# Editing a nanobody against an HxlR-type helix-turn-helix protein

The binder covered a patch of helix faces, short strands and connecting loops on an HTH hxlR-type domain-containing protein from Gammaproteobacteria. All structures and binding effects described here were predicted by computer rather than measured in a laboratory.

Target sequence: MDLVLIIVWQLSQGSATFRELQQRCEKISPSLLNTRLKELKALKLVESTPNGYQLTVTGQALFSIVAPLEEWSYKWASQIKKDNV

Starting nanobody: QVQLVESGGGLVQAGGSLRLSCAASGFTFSDYNMHWYRQAPGKEREWVAAISKSGSDTHYADSVKGRFTISRDNAKNTVYLQMNSLKPEDTAVYYCNVDVKRKGEPGRKYWGQGTQVTVSA

The predicted pose of the binder on its target:
């Protein structure tokens, strides 16, 4: 899964500091995480606060579009596993 | 403790209007973006609208765009949802929502108890 989408997903579950995101993303390099956060901020999907990063209102709208697709993909994957057993 | 209390729901005929309010306490309201969600019977909770902490940026789900307006009053710690041109498919429990992150604590999403909106044909 693309790191950009992973960051948006993680922040949709709650705002987080750089360190908290790094741990949630399985110890991704600080350089890569910083680059992706800068990209997301430039796209106005993520914003900094004194207590961490959070989704902007635009970032929340993106997540609301993506979330139904993820649920569909889980159901689809579950169907494939059931058929292959 | 963070509390969100929705009000203003009720029964209304299609084409009608309602204004929902969400009174917030237990956090610095003006520091946080606020959201409205809704949940119809037997369906997943869905996002409806968001407003930035200053009130300058808003965003809406396509299903309500042009009919609903989110606003806030930071002096009253209250977020509003003006709902116009209501349709039967807008029938749901409406929730306000905030993600609160305090220094040294994980971010946490808080929800109100919800207010019922019923739109009759």
């Amino acid at each position: 899964m693309d790191l950009v989408l992973i960051i948006v997903w993680q922040l949709s579950q709650g705002s987080a500091t750089f360190r908290e995101l790094q741990q949630r993303c399985e110890k991704i390099s600080p350089s890569l995480l910083n680059t992706r956060l800068k990209e997301l901020k430039a796209l106005k999907l993520v914003e900094s606060t004194p207590n961490g990063y959070q989704l902007t209102v635009t970032g929340q709208a993106l997540f609301s579009i993506v979330a139904p697709l993820e649920e569909w993909s889980y159901k689809w994957a579950s169907q494939i596993k059931k058929d292959n057993v | 403790q963070v509390q969100l209390v929705e009000s203003g729901g009720g029964l209304v005929q299609a084409g009608g209007s309602l204004r929902l309010s969400c009174a917030a306490s237990g956090f610095t309201f003006s520091d946080y973006n606020m959201h409205w969600y809704r949940q119809a019977p037997g369906k997943e909770r869905e996002w409806v609208a968001a407003i930035s902490k200053s009130g300058s940026d808003t965003h809406y789900a396509d299903s309500v765009k042009g009919r609903f307006t989110i606003s806030r009053d930071n002096a009253k710690n209250t977020v509003y949802l003006q709902m116009n041109s209501l349709k039967p498919e807008d029938t749901a429990v409406y929730y306000c929502n905030v993600d609160v992150k305090r220094k040294g604590e994980p971010g946490r999403k808080y929800w109100g108890q919800g207010t019922q909106v019923t739109v009759s044909a």

Residues are numbered sequentially along each chain, not by an antibody scheme. Edits were always to the binder, and residues belong to the binder unless assigned to the target.

At the start, CDR1, CDR2 and nearby framework residues met the target helix bearing Val57, Gln60 and Ala61, while CDR3 lay along the target's Gly14 to Ala16 loop. Each mutant was made from, and compared with, the best design so far, called the current lead.

## Asparagine 33 to threonine and histidine 59 to isoleucine

Our model estimated that Thr33 with Ile59 greatly diminished binding. Asn33 in CDR1 had hydrogen-bonded to target Glu47 and touched target Val57, while His59 in CDR2 had rested on target Val57, Thr58 and Ala61. The mutant could not be placed reliably, so neither edit could be singled out.

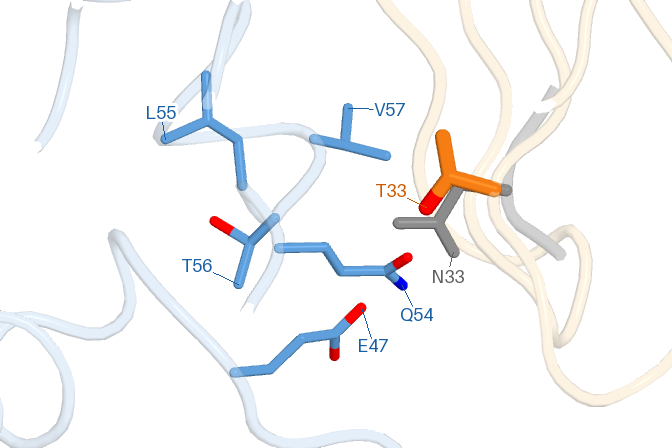
Asparagine 33 to threonine near target Glu47 and Val57, with the old side chain gray, the new one orange and target residues blue. Each close-up shows one of several predicted models, with close polar atoms joined by dashes; the description keeps to bonds found in a majority of the models.

## Serine 52 to isoleucine and histidine 59 to valine

Ile52 with Val59 gave a much worse predicted binder. Ser52 in CDR2 had only grazed target Val57, beside the surface covered by His59. No dependable complex emerged, although a larger, branched residue at 52 may have crowded this spot.

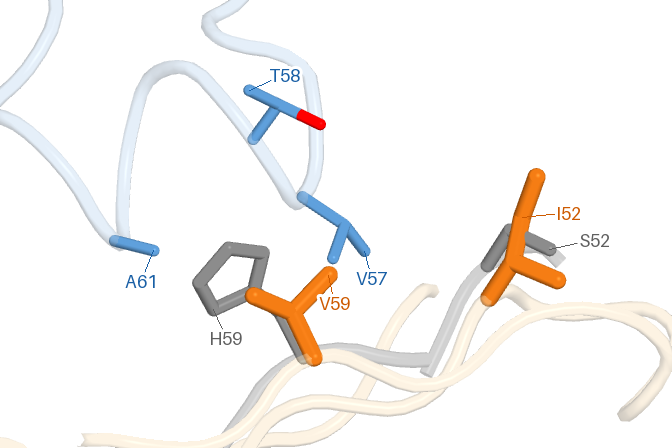
Serine 52 to isoleucine and histidine 59 to valine beside target Val57, Thr58 and Ala61.

## Asparagine 33 to threonine and alanine 50 to isoleucine

The binder with Thr33 and Ile50 was expected to bind far less avidly than the current lead. Asn33 and CDR2's Ala50 had both touched target Val57. The new arrangement was uncertain, but threonine might have been too short to reach target Glu47, or isoleucine too bulky to replace alanine.

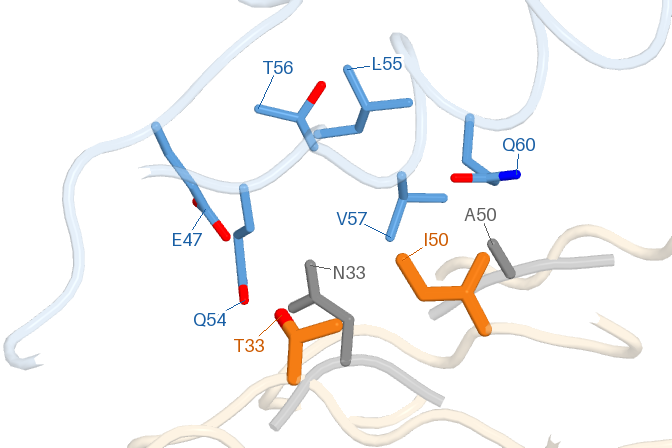
Asparagine 33 to threonine and alanine 50 to isoleucine near target Glu47, Val57 and Gln60.

## Tyrosine 32 to histidine and histidine 59 to valine

With His32 and Val59, binding was predicted to be better, and this mutant became the current lead. Position 32 in CDR1 made no stable target contact before or after. Val59 gave up target Thr58 but kept target Val57 and Ala61, nonpolar partners that plausibly suited valine. Its presence here also cast suspicion on Ile52 in the earlier pairing, although His32 could have contributed to the gain.

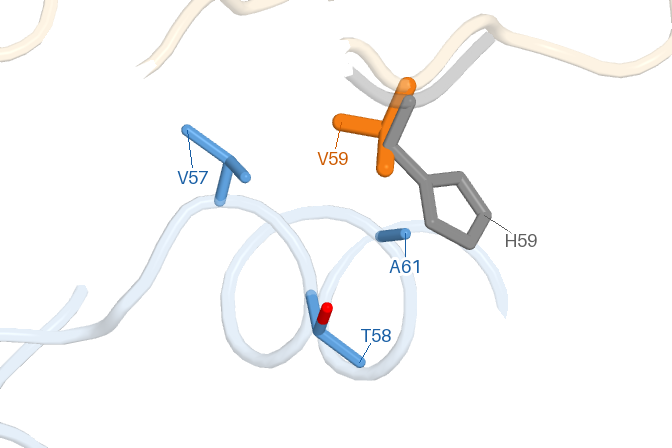
Histidine 59 to valine beside target Val57, Thr58 and Ala61.

## Aspartate 99 to histidine and lysine 109 to leucine

Our model estimated that His99 with Leu109 sharply weakened binding. In CDR3, Asp99 had hydrogen-bonded to the side chain and backbone of target Ser15, and Lys109 to the backbone of target Ser12. The mutant found no convincing placement, perhaps because two polar anchors were altered together.

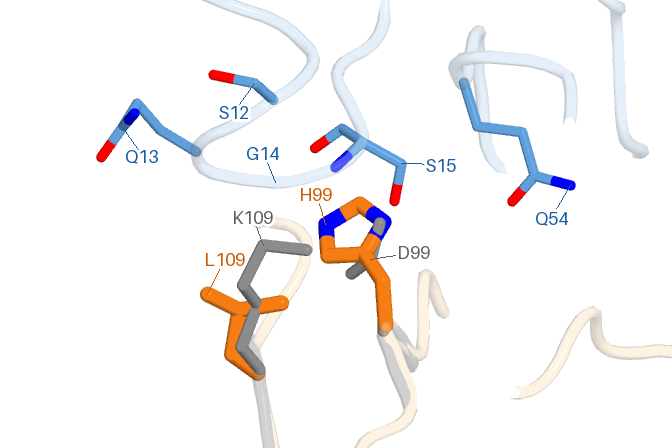
Aspartate 99 to histidine and lysine 109 to leucine, laid onto the earlier design's pose near target Ser12 and Ser15.

## Glycine 107 to arginine and lysine 109 to glutamate

Arg107 with Glu109 made a far worse binder in the prediction. Gly107 in CDR3 had shared a backbone hydrogen bond with target Ser15. The new contacts were unresolved, but glutamate's carboxylate could not have replaced Lys109 as a donor to the target's Ser12 backbone.

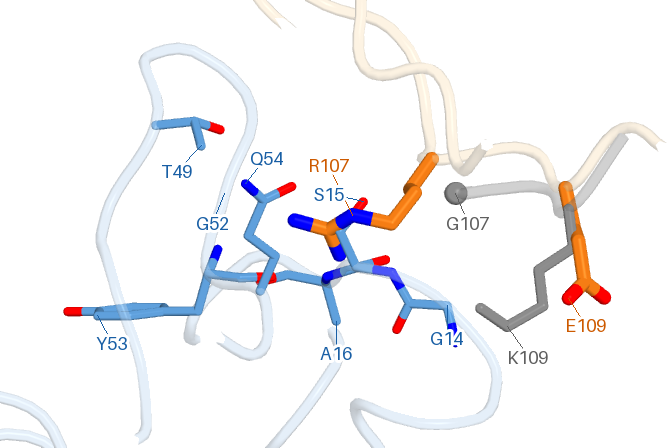
Glycine 107 to arginine and lysine 109 to glutamate, laid onto the earlier design's pose near target Gly14, Ser15 and Ala16.

## Aspartate 99 to serine and glycine 107 to phenylalanine

The binder carrying Ser99 and Phe107 was expected to bind much less avidly than the current lead. Both original residues had hydrogen-bonded to target Ser15, and the mutant lacked a trustworthy binding position. Losing the carboxylate or adding a bulky ring could each have disturbed that pairing.

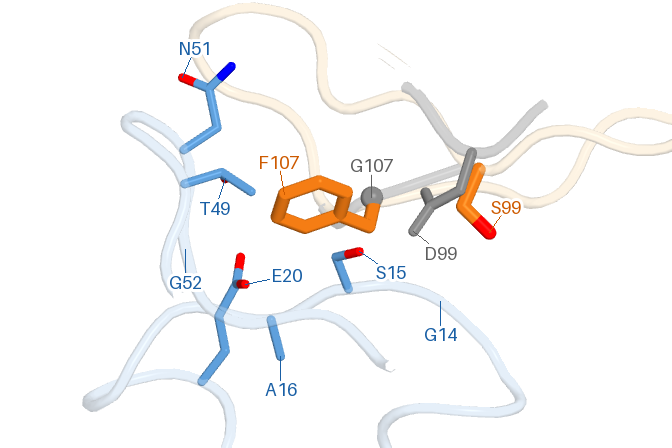
Aspartate 99 to serine and glycine 107 to phenylalanine near target Gly14, Ser15 and Glu20.

## Aspartate 57 to tyrosine and glutamate 105 to arginine

With Tyr57 and Arg105, predicted binding was far poorer, and no reliable complex formed. Asp57 in CDR2 had only brushed target Val57, and Glu105 in CDR3 had scarcely met target Glu20. Such marginal contacts did not explain the loss.

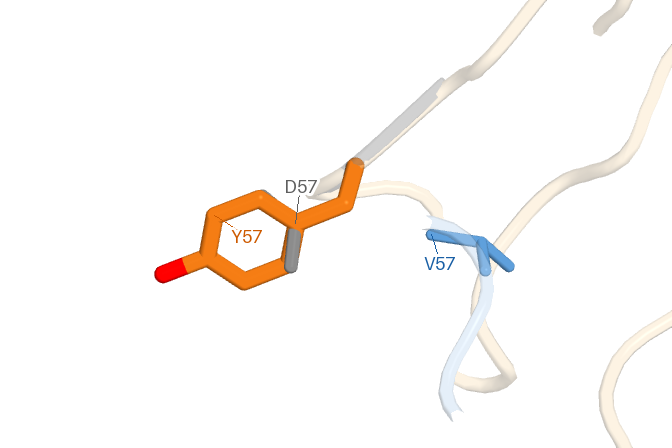
Aspartate 57 to tyrosine, laid onto the earlier design's pose beside target Val57.

## Alanine 50 to valine and valine 59 to glycine

Our model estimated that Val50 with Gly59 diminished binding. Val50 still touched target Val57, but Gly59 hardly reached it and lost target Ala61. Asp57 gained contact with target Val57 while Asn33 lost it. Removing the side chain at 59 probably left the nonpolar patch less well covered.

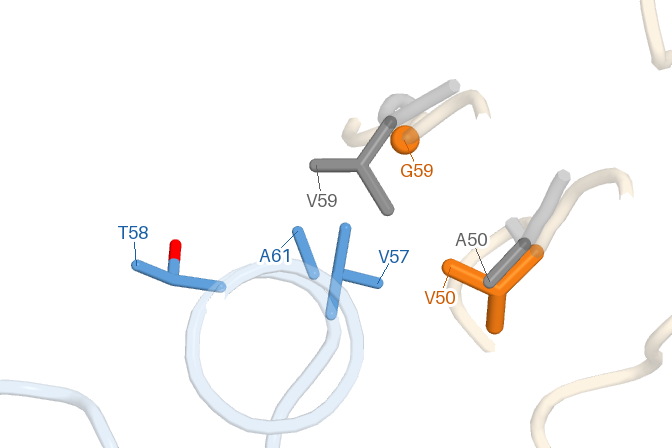
Alanine 50 to valine and valine 59 to glycine beside target Val57, Thr58 and Ala61.

## Isoleucine 51 to lysine and valine 100 to isoleucine

Lys51 with Ile100 gave a better predicted binder, which became the current lead. Position 51 in CDR2 remained at the fringe of target Val57, and position 100 in CDR3 still lacked a stable contact. Ser52 now settled against target Val57, though framework Glu44 came near the like-charged target Glu71. Any benefit was presumably indirect, through loop positioning.

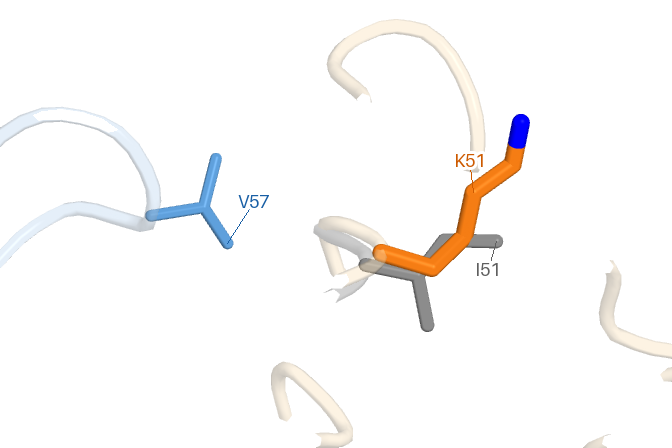
Isoleucine 51 to lysine near target Val57.

## Serine 52 to aspartate and lysine 109 to tyrosine

The binder with Asp52 and Tyr109 was expected to bind far less avidly than the current lead. Asp52 stayed against target Val57. Tyr109 kept the hydrogen bond to the target's Ser12 backbone, traded target Gln13 for contacts with target Ser12 and Gly14, and hydrogen-bonded to target Gln60. Lys53 also gained a salt bridge to target Glu47. These gains did not account for the outcome; placing a charge against nonpolar valine may have outweighed them.

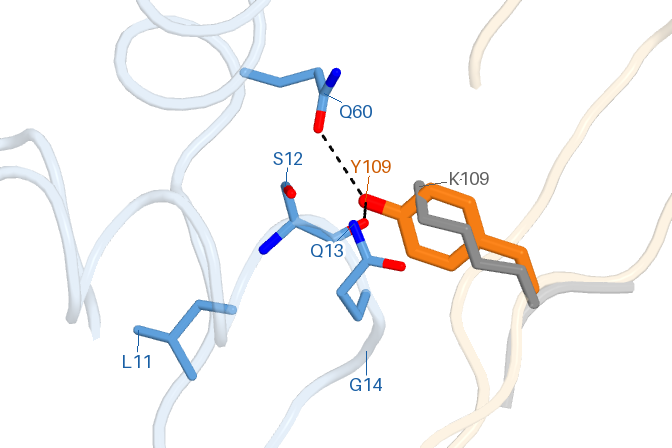
Lysine 109 to tyrosine near target Ser12, Gln13, Gly14 and Gln60.

## Serine 52 to methionine and lysine 103 to leucine

With Met52 and Leu103, binding was predicted to be much poorer, and the mutant's placement was uncertain. Ser52 had lain against target Val57, whereas Lys103 in CDR3 had only skimmed target Asn51. Isoleucine, aspartate and methionine at 52 had now all accompanied large losses, suggesting little room beyond serine.

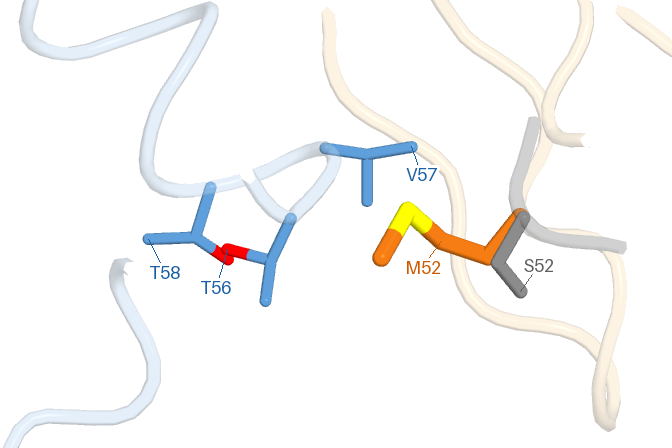
Serine 52 to methionine, laid onto the earlier design's pose near target Thr56, Val57 and Thr58.

## Asparagine 33 to isoleucine and glutamate 105 to serine

Our model estimated that Ile33 with Ser105 greatly reduced binding. Ile33 touched target Thr56 and Val57 but could not hydrogen-bond to target Glu47, and Ser52 lost its contact with target Val57. Position 105 stayed peripheral to target Glu20. Together with the threonine mutants, this suggested that the asparagine amide mattered more than added nonpolar contact.

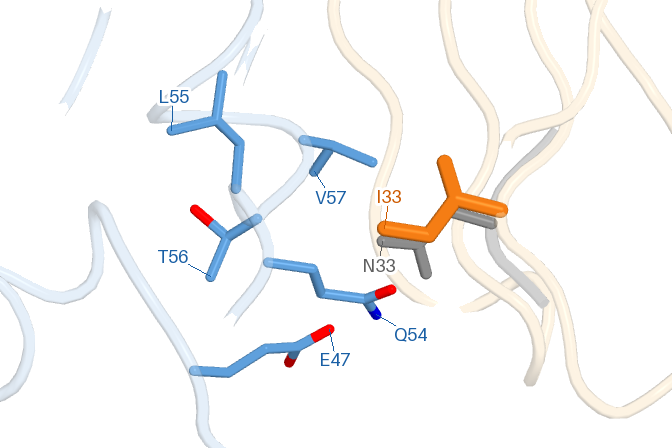
Asparagine 33 to isoleucine near target Glu47, Thr56 and Val57.

## Lysine 51 to methionine and lysine 101 to histidine

Met51 with His101 made a worse predicted binder. Position 51 remained marginal. In CDR3, His101 retained lysine's contacts with target Ser15, Ala16 and Asn51 and added a hydrogen bond to target Ser15, which Asp99 also pressed against. However, the salt bridge to target Glu20 went unreplaced, and Ser52 slipped off target Val57. Either loss could have contributed.

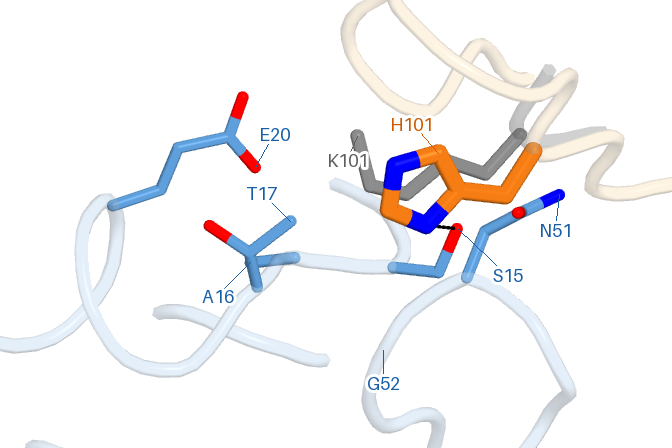
Lysine 101 to histidine near target Ser15, Ala16, Glu20 and Asn51.

## Lysine 101 to leucine and glycine 107 to asparagine

The binder with Leu101 and Asn107 was expected to bind more avidly than the current lead, and replaced it. Leu101 kept the contacts with target Ser15, Ala16 and Asn51, including its backbone hydrogen bond to the last, and added target Thr17. Lysine's salt bridge to target Glu20 disappeared, as did glycine's hydrogen bond to the target's Ser15 backbone; Asn107 made no lasting contact.

Unedited Arg108 took over both interactions, and Asp99 pressed against target Ser15. This handover, absent from the His101 mutant, may explain the different outcomes, although neither edit was tested alone.

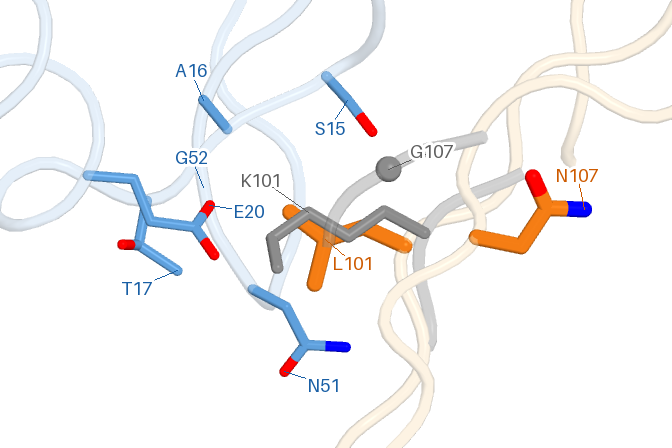
Lysine 101 to leucine and glycine 107 to asparagine near target Ser15, Thr17, Glu20 and Asn51.

## Valine 59 to alanine and isoleucine 100 to phenylalanine

With Ala59 and Phe100, predicted binding was poorer. Ala59 kept target Val57 but lost target Ala61, and Ser52 also left target Val57. Position 100 merely grazed target Ser15 before and after. Like glycine, alanine seemed too small to span the patch.

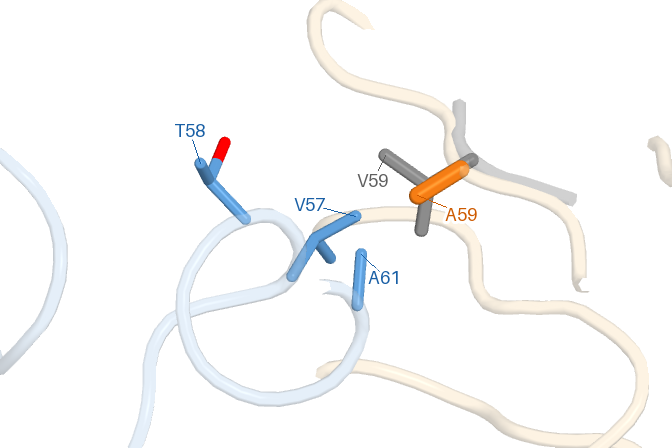
Valine 59 to alanine beside target Val57, Thr58 and Ala61.

## The final design and what the target wants

The best design carried His32, Lys51, Val59, Ile100, Leu101 and Asn107. It was predicted to bind far better than the starting nanobody, with a confidently modelled interface.

Final sequence: QVQLVESGGGLVQAGGSLRLSCAASGFTFSDHNMHWYRQAPGKEREWVAAKSKSGSDTVYADSVKGRFTISRDNAKNTVYLQMNSLKPEDTAVYYCNVDILRKGEPNRKYWGQGTQVTVSA

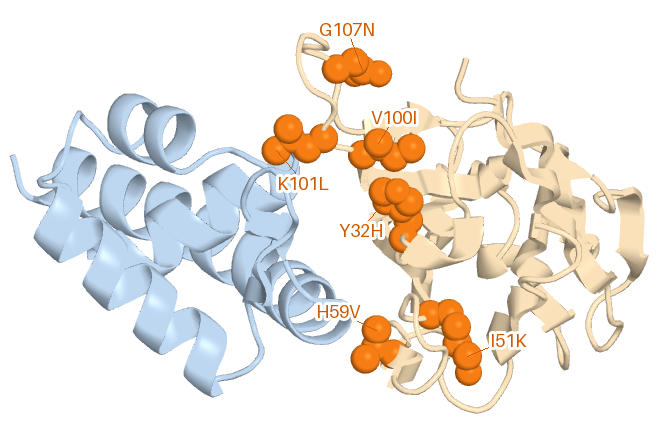
The whole final complex, with the target pale blue, the binder pale orange and side chains that differ from the start as orange spheres.

Because edits came in pairs, individual preferences remained inferences. Around target Val57 and Ala61, the predictions favored small residues at 50 and 52 and valine at 59, with Asn33 bonding to target Glu47. His35 and Trp47, never edited, covered target Gln60. Along the target's Ser12 to Thr17 stretch, they favored Asp99 and Lys109 as hydrogen-bonding anchors, and leucine at 101 when Arg108 supplied a positive partner for target Glu20.

The predictions argued against bulk or negative charge at 52, shrinking 59 below valine, replacing the polar residues at 33, 99 or 109, large side chains at 107, and leaving target Glu20 without a salt bridge.